# Side-chain replacements at a nanobody interface

The target was a secretion system C-terminal sorting domain-containing protein from Ignavibacteria.

Target sequence: MTFPEDPLVDVKDDISSEYDYFLFQNYPNPFNPITTIKYSIKHSGFVSLKVFDILGREIASLVSDVQPEGNHSYIFDGQNLTSGVYFISLTVEGIVISSKMIVAK

Starting nanobody, numbered sequentially along the chain: EVQLQASGGGLVQPGGSLRLSCAASGISVSTYSMSWYRQAPGKQREVVATINSRGNTVYQDSVEGRFTISRDMAKNTVYLQMNSLKPEDTAVYFCNAQLVRGSGSNYWGQGTQVTVSS

Folding the sequences together gives this model.
């Protein structure tokens, strides 16, 4: 969980045909206390969607199963979280895409 | 044991109304963030409406103004009032309960079918 030391986690797939999945910026962001997390996958497959704090500790697992192709959205209720930076991690087919979200109480 | 029992679906004409119910046991709707999701055949599940323990609500853009989420604490039940129904609202509707507190909890109920026929 060394997100700052791994440049790969900063690479976001464009809409190009070579990479078939996206992790969108959560909206609203910053948020209090509810945000929507969206991602898109072009092929059915196993998806892991997790949230980590700034120390790299897992605080939520929103998706951990096979998902069909298409656009997906999940509510994240951060009511019990402190204000600060958190990380959304989407894993599909061993590729990890990360995004930062901000809780602003 | 947590159970979320969704009901109230049915067949309705475009422009009609339905009210869905999600009766919860094993958890309190006053403590959990409660959501309705829907899934049409061959499509992904998508969030429709959420109400959290503080009463904050969020709606998908396509249903805002037409759907209203609410809850009855005494009956431990969450409702989705669906007005001005359209054929694209046809789906199985699922109830979800989420509580993120150190160790996240996420529960799903069985769905109830809503069919809006032209």
């Amino acid at each position: 969980m060394t997100f700052p030391e791994d440049p790969l986690v900063d690479v976001k797939d464009d809409i190009s045909s070579e990479y078939d999945y996206f992790l969108f910026q959560n909206y609203p962001n910053p948020f209090n206390p509810i945000t929507t997390i969206k991602y898109s996958i072009k092929h059915s497959g196993f998806v892991s969607l997790k949230v980590f704090d700034i120390l790299g500790r897992e605080i939520a697992s929103l998706v951990s199963d096979v998902q069909p192709e298409g656009n997906h959205s999940y509510i994240f209720d951060g009511q019990n979280l402190t204000s600060g930076v958190y990380f959304i991690s989407l894993t599909v087919e061993g590729i990890v895409i990360s995004s930062k979200m901000i809780v602003a109480k | 044991e947590v159970q979320l029992q969704a009901s109230g679906g049915g067949l309705v004409q475009p422009g009609g109304s339905l009210r869905l119910s999600c009766a919860a046991s094993g958890i309190s709707v006053s403590t959990y963030s409660m959501s309705w999701y829907r899934q049409a055949p061959g499509k992904q599940r998508e969030v429709v409406a959420t109400i959290n323990s503080r009463g904050n609500t969020v709606y998908q853009d396509s249903v805002e103004g037409r759907f209203t989420i609410s809850r009855d604490m005494a009956k431990n039940t969450v409702y989705l009032q669906m007005n001005s129904l359209k054929p694209e609202d046809t789906a199985v509707y699922f109830c979800n309960a989420q509580l993120v507190r150190g160790s996240g909890s996420n529960y799903w109920g069985q769905g109830t079918q809503v069919t809006v026929s032209s």

Nothing here was measured; every structure and outcome is a prediction.

## S53R/R101F

The first trial, S53R/R101F, lowered predicted affinity sharply. The binder's S53, in CDR2, had hydrogen-bonded to target Q79, while R101 in CDR3 had no consistent partner. The variant could not be placed reliably, so neither replacement could be singled out. The starting design remained the current lead.

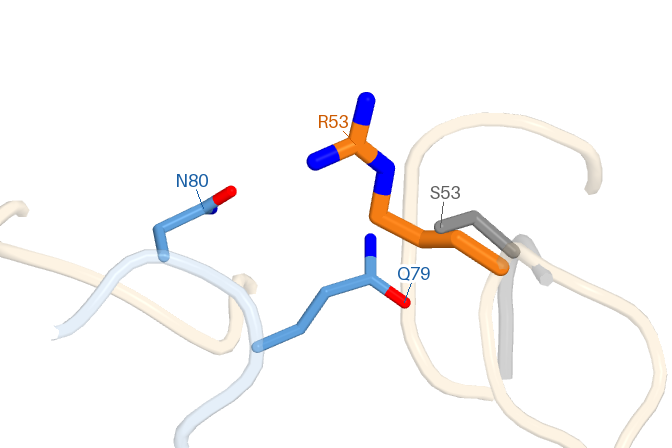
S53R overlaid on the earlier pose near target Q79 and N80, with the old side chain gray, the new one orange and target residues blue. Dashes in these pictures mark polar contacts in a single prediction; the discussion ignores those that don't recur across predictions.

## N52W

With N52W, computed binding went far down. This CDR2 asparagine had rested against target I34 and D77 and hydrogen-bonded to Q79. No dependable binding mode emerged, perhaps because tryptophan could not reproduce that compact polar fit.

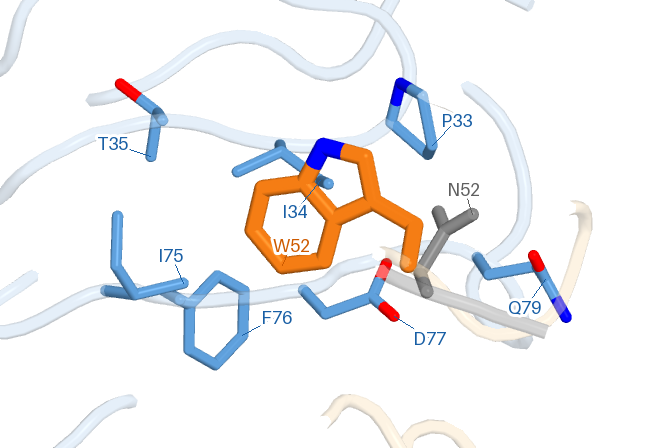
N52W overlaid on the earlier pose, with target I34, D77 and Q79.

## S33V/R101V

S33V/R101V was expected to hurt badly. Valine removed the hydroxyl through which S33, in CDR1, could hydrogen-bond to target D77. That was a plausible cause, but R101 changed too, and the variant's placement was uncertain.

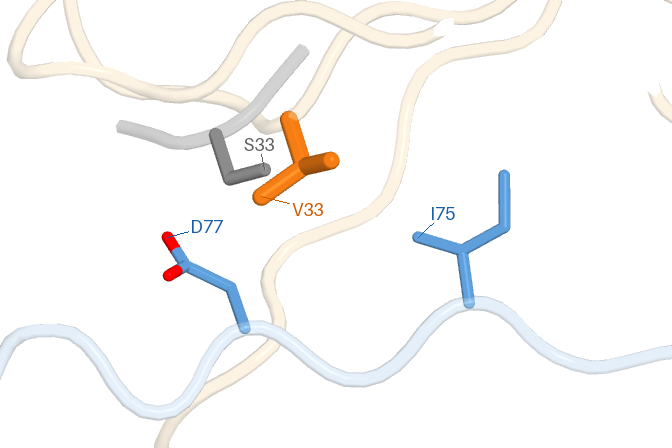
S33V beside target I75 and D77.

## T50Y/L99Y

The modelled interface deteriorated severely with T50Y/L99Y. T50 in CDR2 had lain against target I75, and L99 in CDR3 had only grazed target N80. Two aromatic rings may have been hard to accommodate, though no trustworthy complex was available to show it.

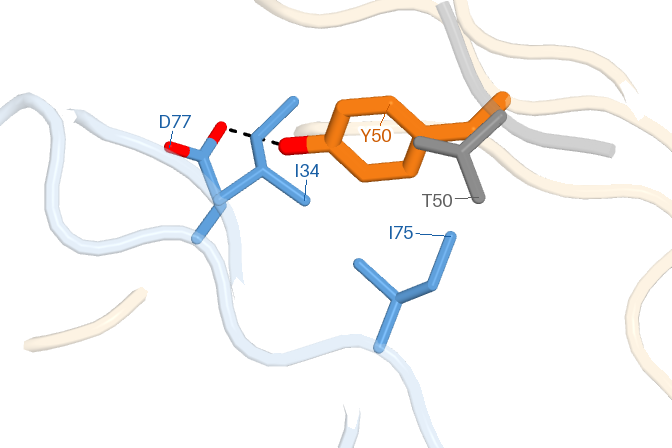
T50Y with target I34, I75 and D77.

## Q98R/V100R

Predicted affinity was much lower for Q98R/V100R, which found no settled position. In CDR3, Q98 had hydrogen-bonded to the backbone of target I75 and D77, and V100 had nestled against target A60 and F76. Positive charge probably suited that hydrophobic patch poorly, although neither arginine was tested alone.

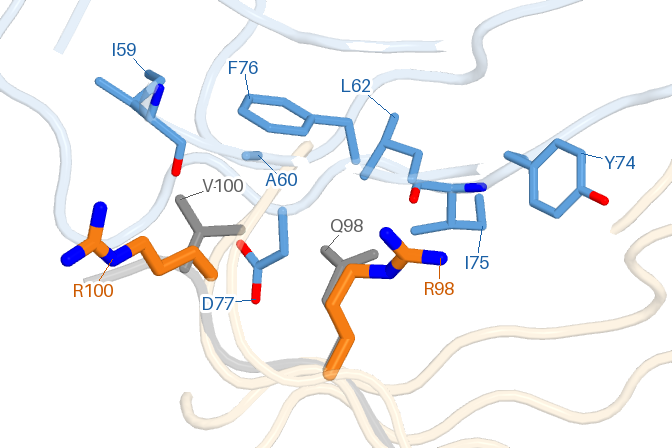
Q98R/V100R overlaid on the earlier pose, with target A60, I75, F76 and D77.

## N52D

N52D brought a steep fall in computed binding and left the complex uncertain. Aspartate kept asparagine's shape but could not donate a side-chain hydrogen bond, and it brought negative charge close to target D77. Size alone evidently did not satisfy this position.

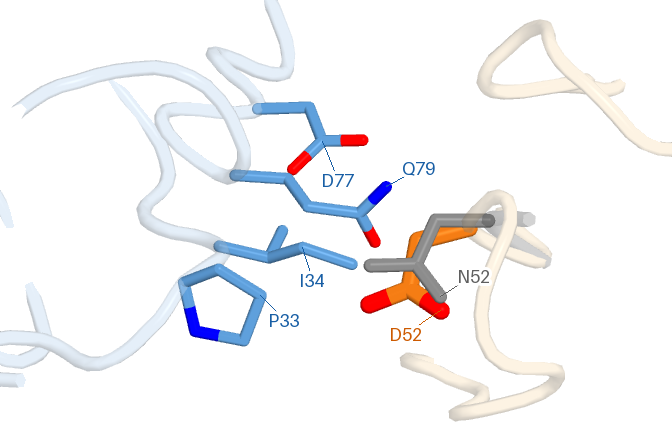
N52D overlaid on the earlier pose, with target P33, I34, D77 and Q79.

## R101Q/G104L

R101Q/G104L left predicted affinity essentially unchanged. The new glutamine brushed target N80. G104 in CDR3 had scarcely reached target I59, whereas leucine formed a backbone hydrogen bond with it and lay against A60, S61 and L62. The binder's V47 also gained a hydrogen bond to target S73, but its N56 and V100 lost touch with target P33 and A60, respectively. Gains and losses may have cancelled, and the pair was not kept.

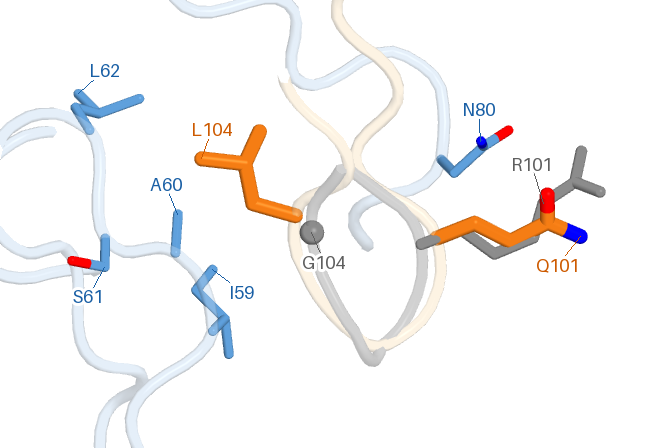
R101Q/G104L with target I59, A60, S61, L62 and N80.

## T50A/N52R

For T50A/N52R, the modelled interface deteriorated drastically, with no reliable placement. Alanine offered less surface to target I75, and arginine put a long side chain where asparagine had fitted among target I34, D77 and Q79. The result matched the earlier losses at binder position 52, though T50A could have contributed.

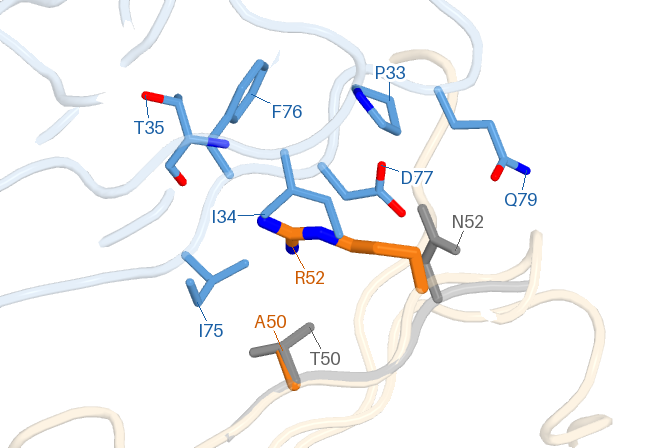
T50A/N52R overlaid on the earlier pose, with target I34, I75, D77 and Q79.

## V58I/N106V

Computed binding dropped heavily with V58I/N106V. V58 had met target I34 from CDR2, and N106 in CDR3 had been at the fringe of target L62. These contacts did not explain why such modest replacements left the binding mode unresolved.

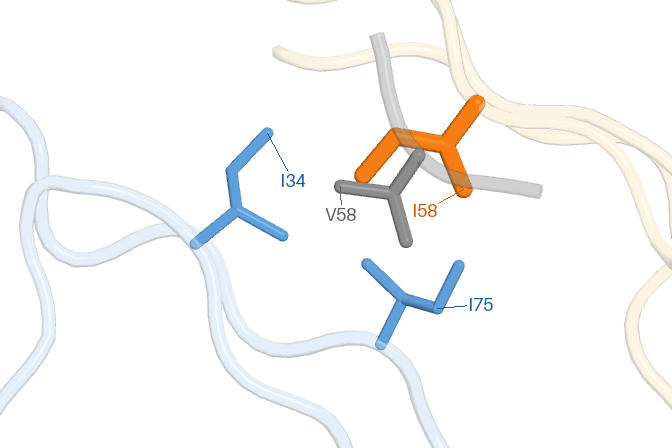
V58I beside target I34 and I75.

## S33R

On its own, S33R was expected to hurt greatly. Arginine can pair with aspartate, yet replacing the serine that bonded to target D77 gave no credible complex. The site seemed to need a short hydrogen-bond donor more than an opposite charge.

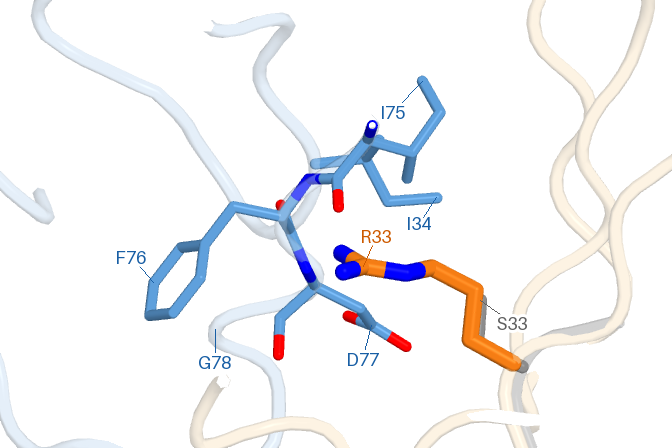
S33R overlaid on the earlier pose, with target I75, F76 and D77.

## N56V

N56V raised predicted affinity and became the current lead. Both side chains at this CDR2 position rested on target P33, and nonpolar valine plausibly made a better partner for the proline ring. The binder's S53 lost its hydrogen bond to target Q79, suggesting that this bond was dispensable.

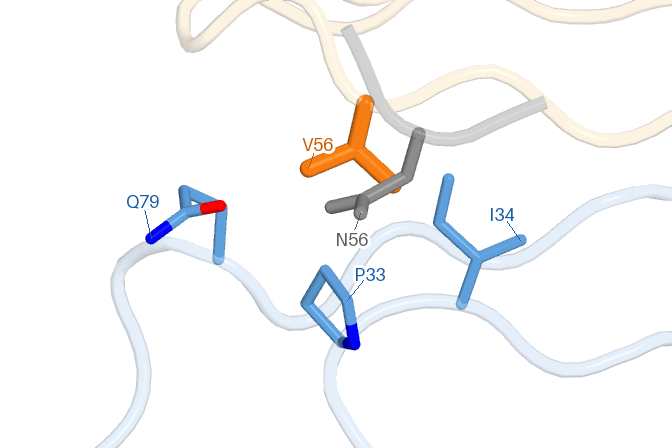
N56V with target P33, I34 and Q79.

## R54E/V58Y

Against the current lead, computed binding went down with R54E/V58Y. In CDR2, R54 had leaned on target Q79, which glutamate hardly reached, and tyrosine traded valine's contact with target I34 for one with I75. The S53 bond to target Q79 returned, but apparently did not compensate. Both replacements were dropped.

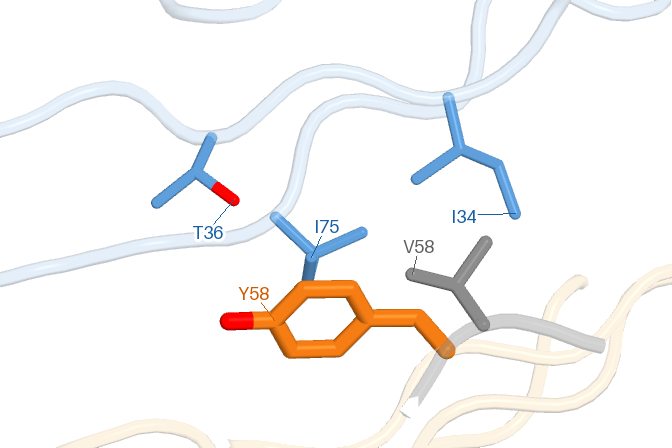
V58Y with target I34, T36 and I75.

## V100F/G102D

The modelled interface improved with V100F/G102D, and this CDR3 pair joined N56V in the current lead. V100 had by then been touching target I59, A60, F76 and L81; phenylalanine instead spanned L62, I75, F76 and D77. D102, like the glycine before it, only skimmed target E58 and I59.

Elsewhere, the binder's Q98 switched its backbone partners from target I75 and D77 to S61. Framework R45 gained a backbone hydrogen bond with target S73 and settled against Y74. An aromatic ring on a largely hydrophobic surface was an appealing explanation, but the two replacements were never separated.

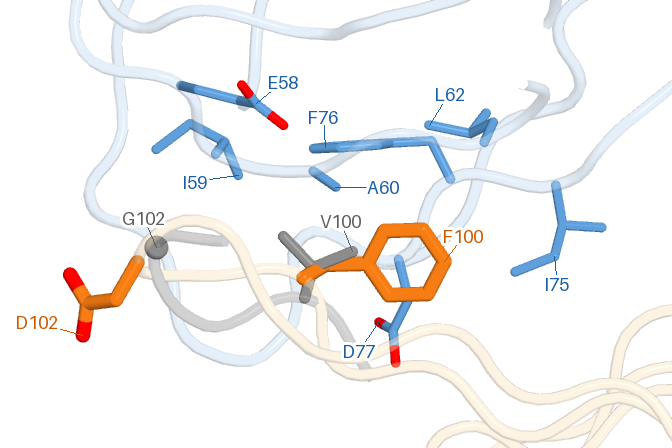
V100F/G102D with target E58, I59, L62, I75 and F76.

## R54N/S103Y

R54N/S103Y gave far lower predicted affinity than the current lead, although N54 hydrogen-bonded to target Q79. S103 in CDR3 had made backbone hydrogen bonds with target E58 and I59, plus a side-chain bond to E58; tyrosine kept only a glancing contact with E58. The binder's Q98 regained its old partners and R101 met target N80, while R45 lost target S73 and Y74. The pair seemed to undo much of the new arrangement.

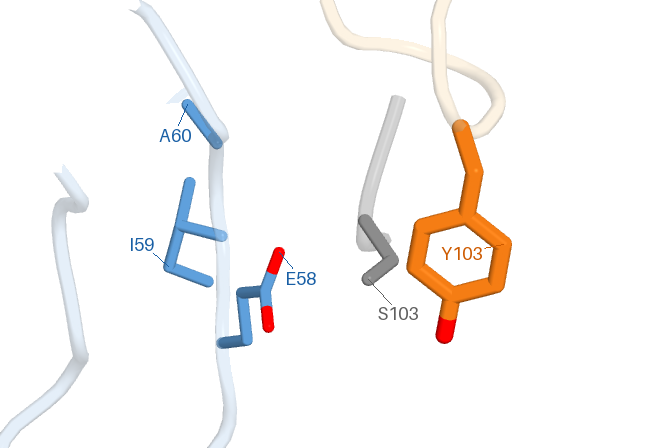
S103Y beside target E58, I59 and A60.

## S33A

With S33A, computed binding went down steeply. Alanine still touched target D77 but could not hydrogen-bond to it. The binder's Q98 again reverted to its old partners, R45 lost target Y74, and V47 lost a bond to target S73. Since a smaller side chain fared badly too, the serine hydroxyl itself appeared important.

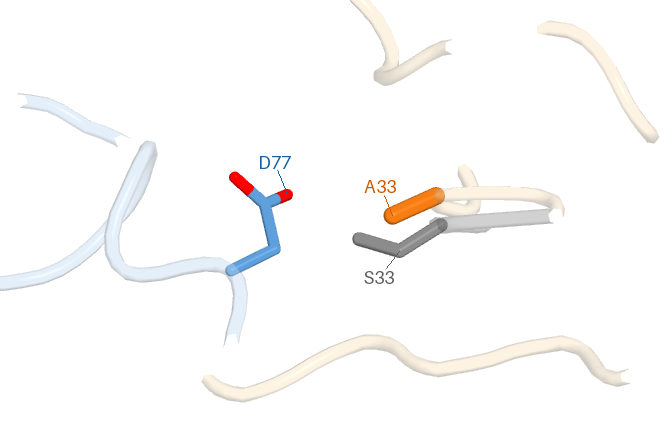
S33A beside target D77.

## R101E/S103Y

The modelled interface deteriorated greatly with R101E/S103Y, and no clear binding mode remained. Both original residues had bonded to the backbone of target I59. Tyrosine again removed the serine that engaged target E58, and glutamate added negative charge near that acid. Either could have mattered.

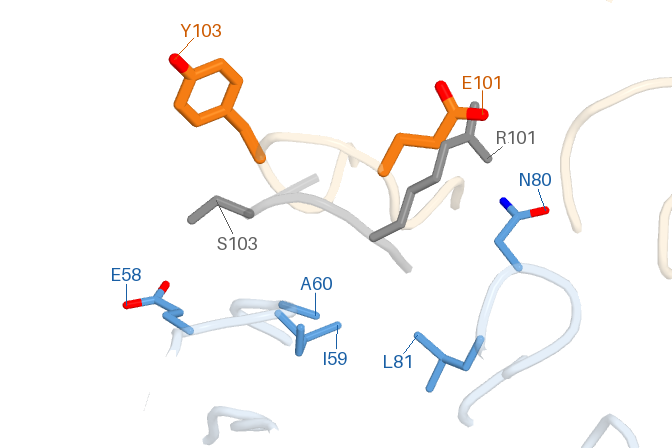
R101E/S103Y with target E58, I59, A60 and N80.

## The design carrying N56V/V100F/G102D

The best design overall carried these three replacements. Its predicted affinity was far higher than at the start, and its interface was modelled with confidence.

Final sequence: EVQLQASGGGLVQPGGSLRLSCAASGISVSTYSMSWYRQAPGKQREVVATINSRGVTVYQDSVEGRFTISRDMAKNTVYLQMNSLKPEDTAVYFCNAQLFRDSGSNYWGQGTQVTVSS

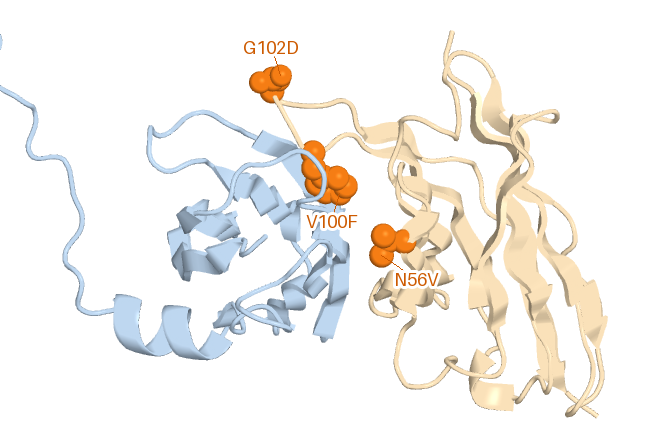
The final complex, with the target pale blue, the binder pale orange and the replaced side chains as orange spheres.

## What the predictions favor against this target

The predictions favored compact hydrogen-bond donors facing target D77 and Q79: serine at binder position 33 and asparagine at 52. Every variant altering either fared much worse, so bulk, charge or loss of the donor were best avoided there.

They favored nonpolar side chains on nonpolar surfaces: the binder's V56 on target P33, V58 on I34 and, in combination with D102, F100 across L62, I75 and F76. The binder's T50 also rested on target I75. Paired replacements cautioned against enlarging binder positions 50 and 58, or putting arginines at 98 and 100.

Backbone hydrogen bonds carried much of the remaining modelled interface. CDR3 ran along target E58 and I59, where the small, polar S103 appeared preferable to tyrosine. In the framework, R45 and V47 bonded to target S73, R45 formed a salt bridge with target D65, and Y37 and W108 lay against target Y74. These framework residues were never replaced, so their value was inferred from contacts alone.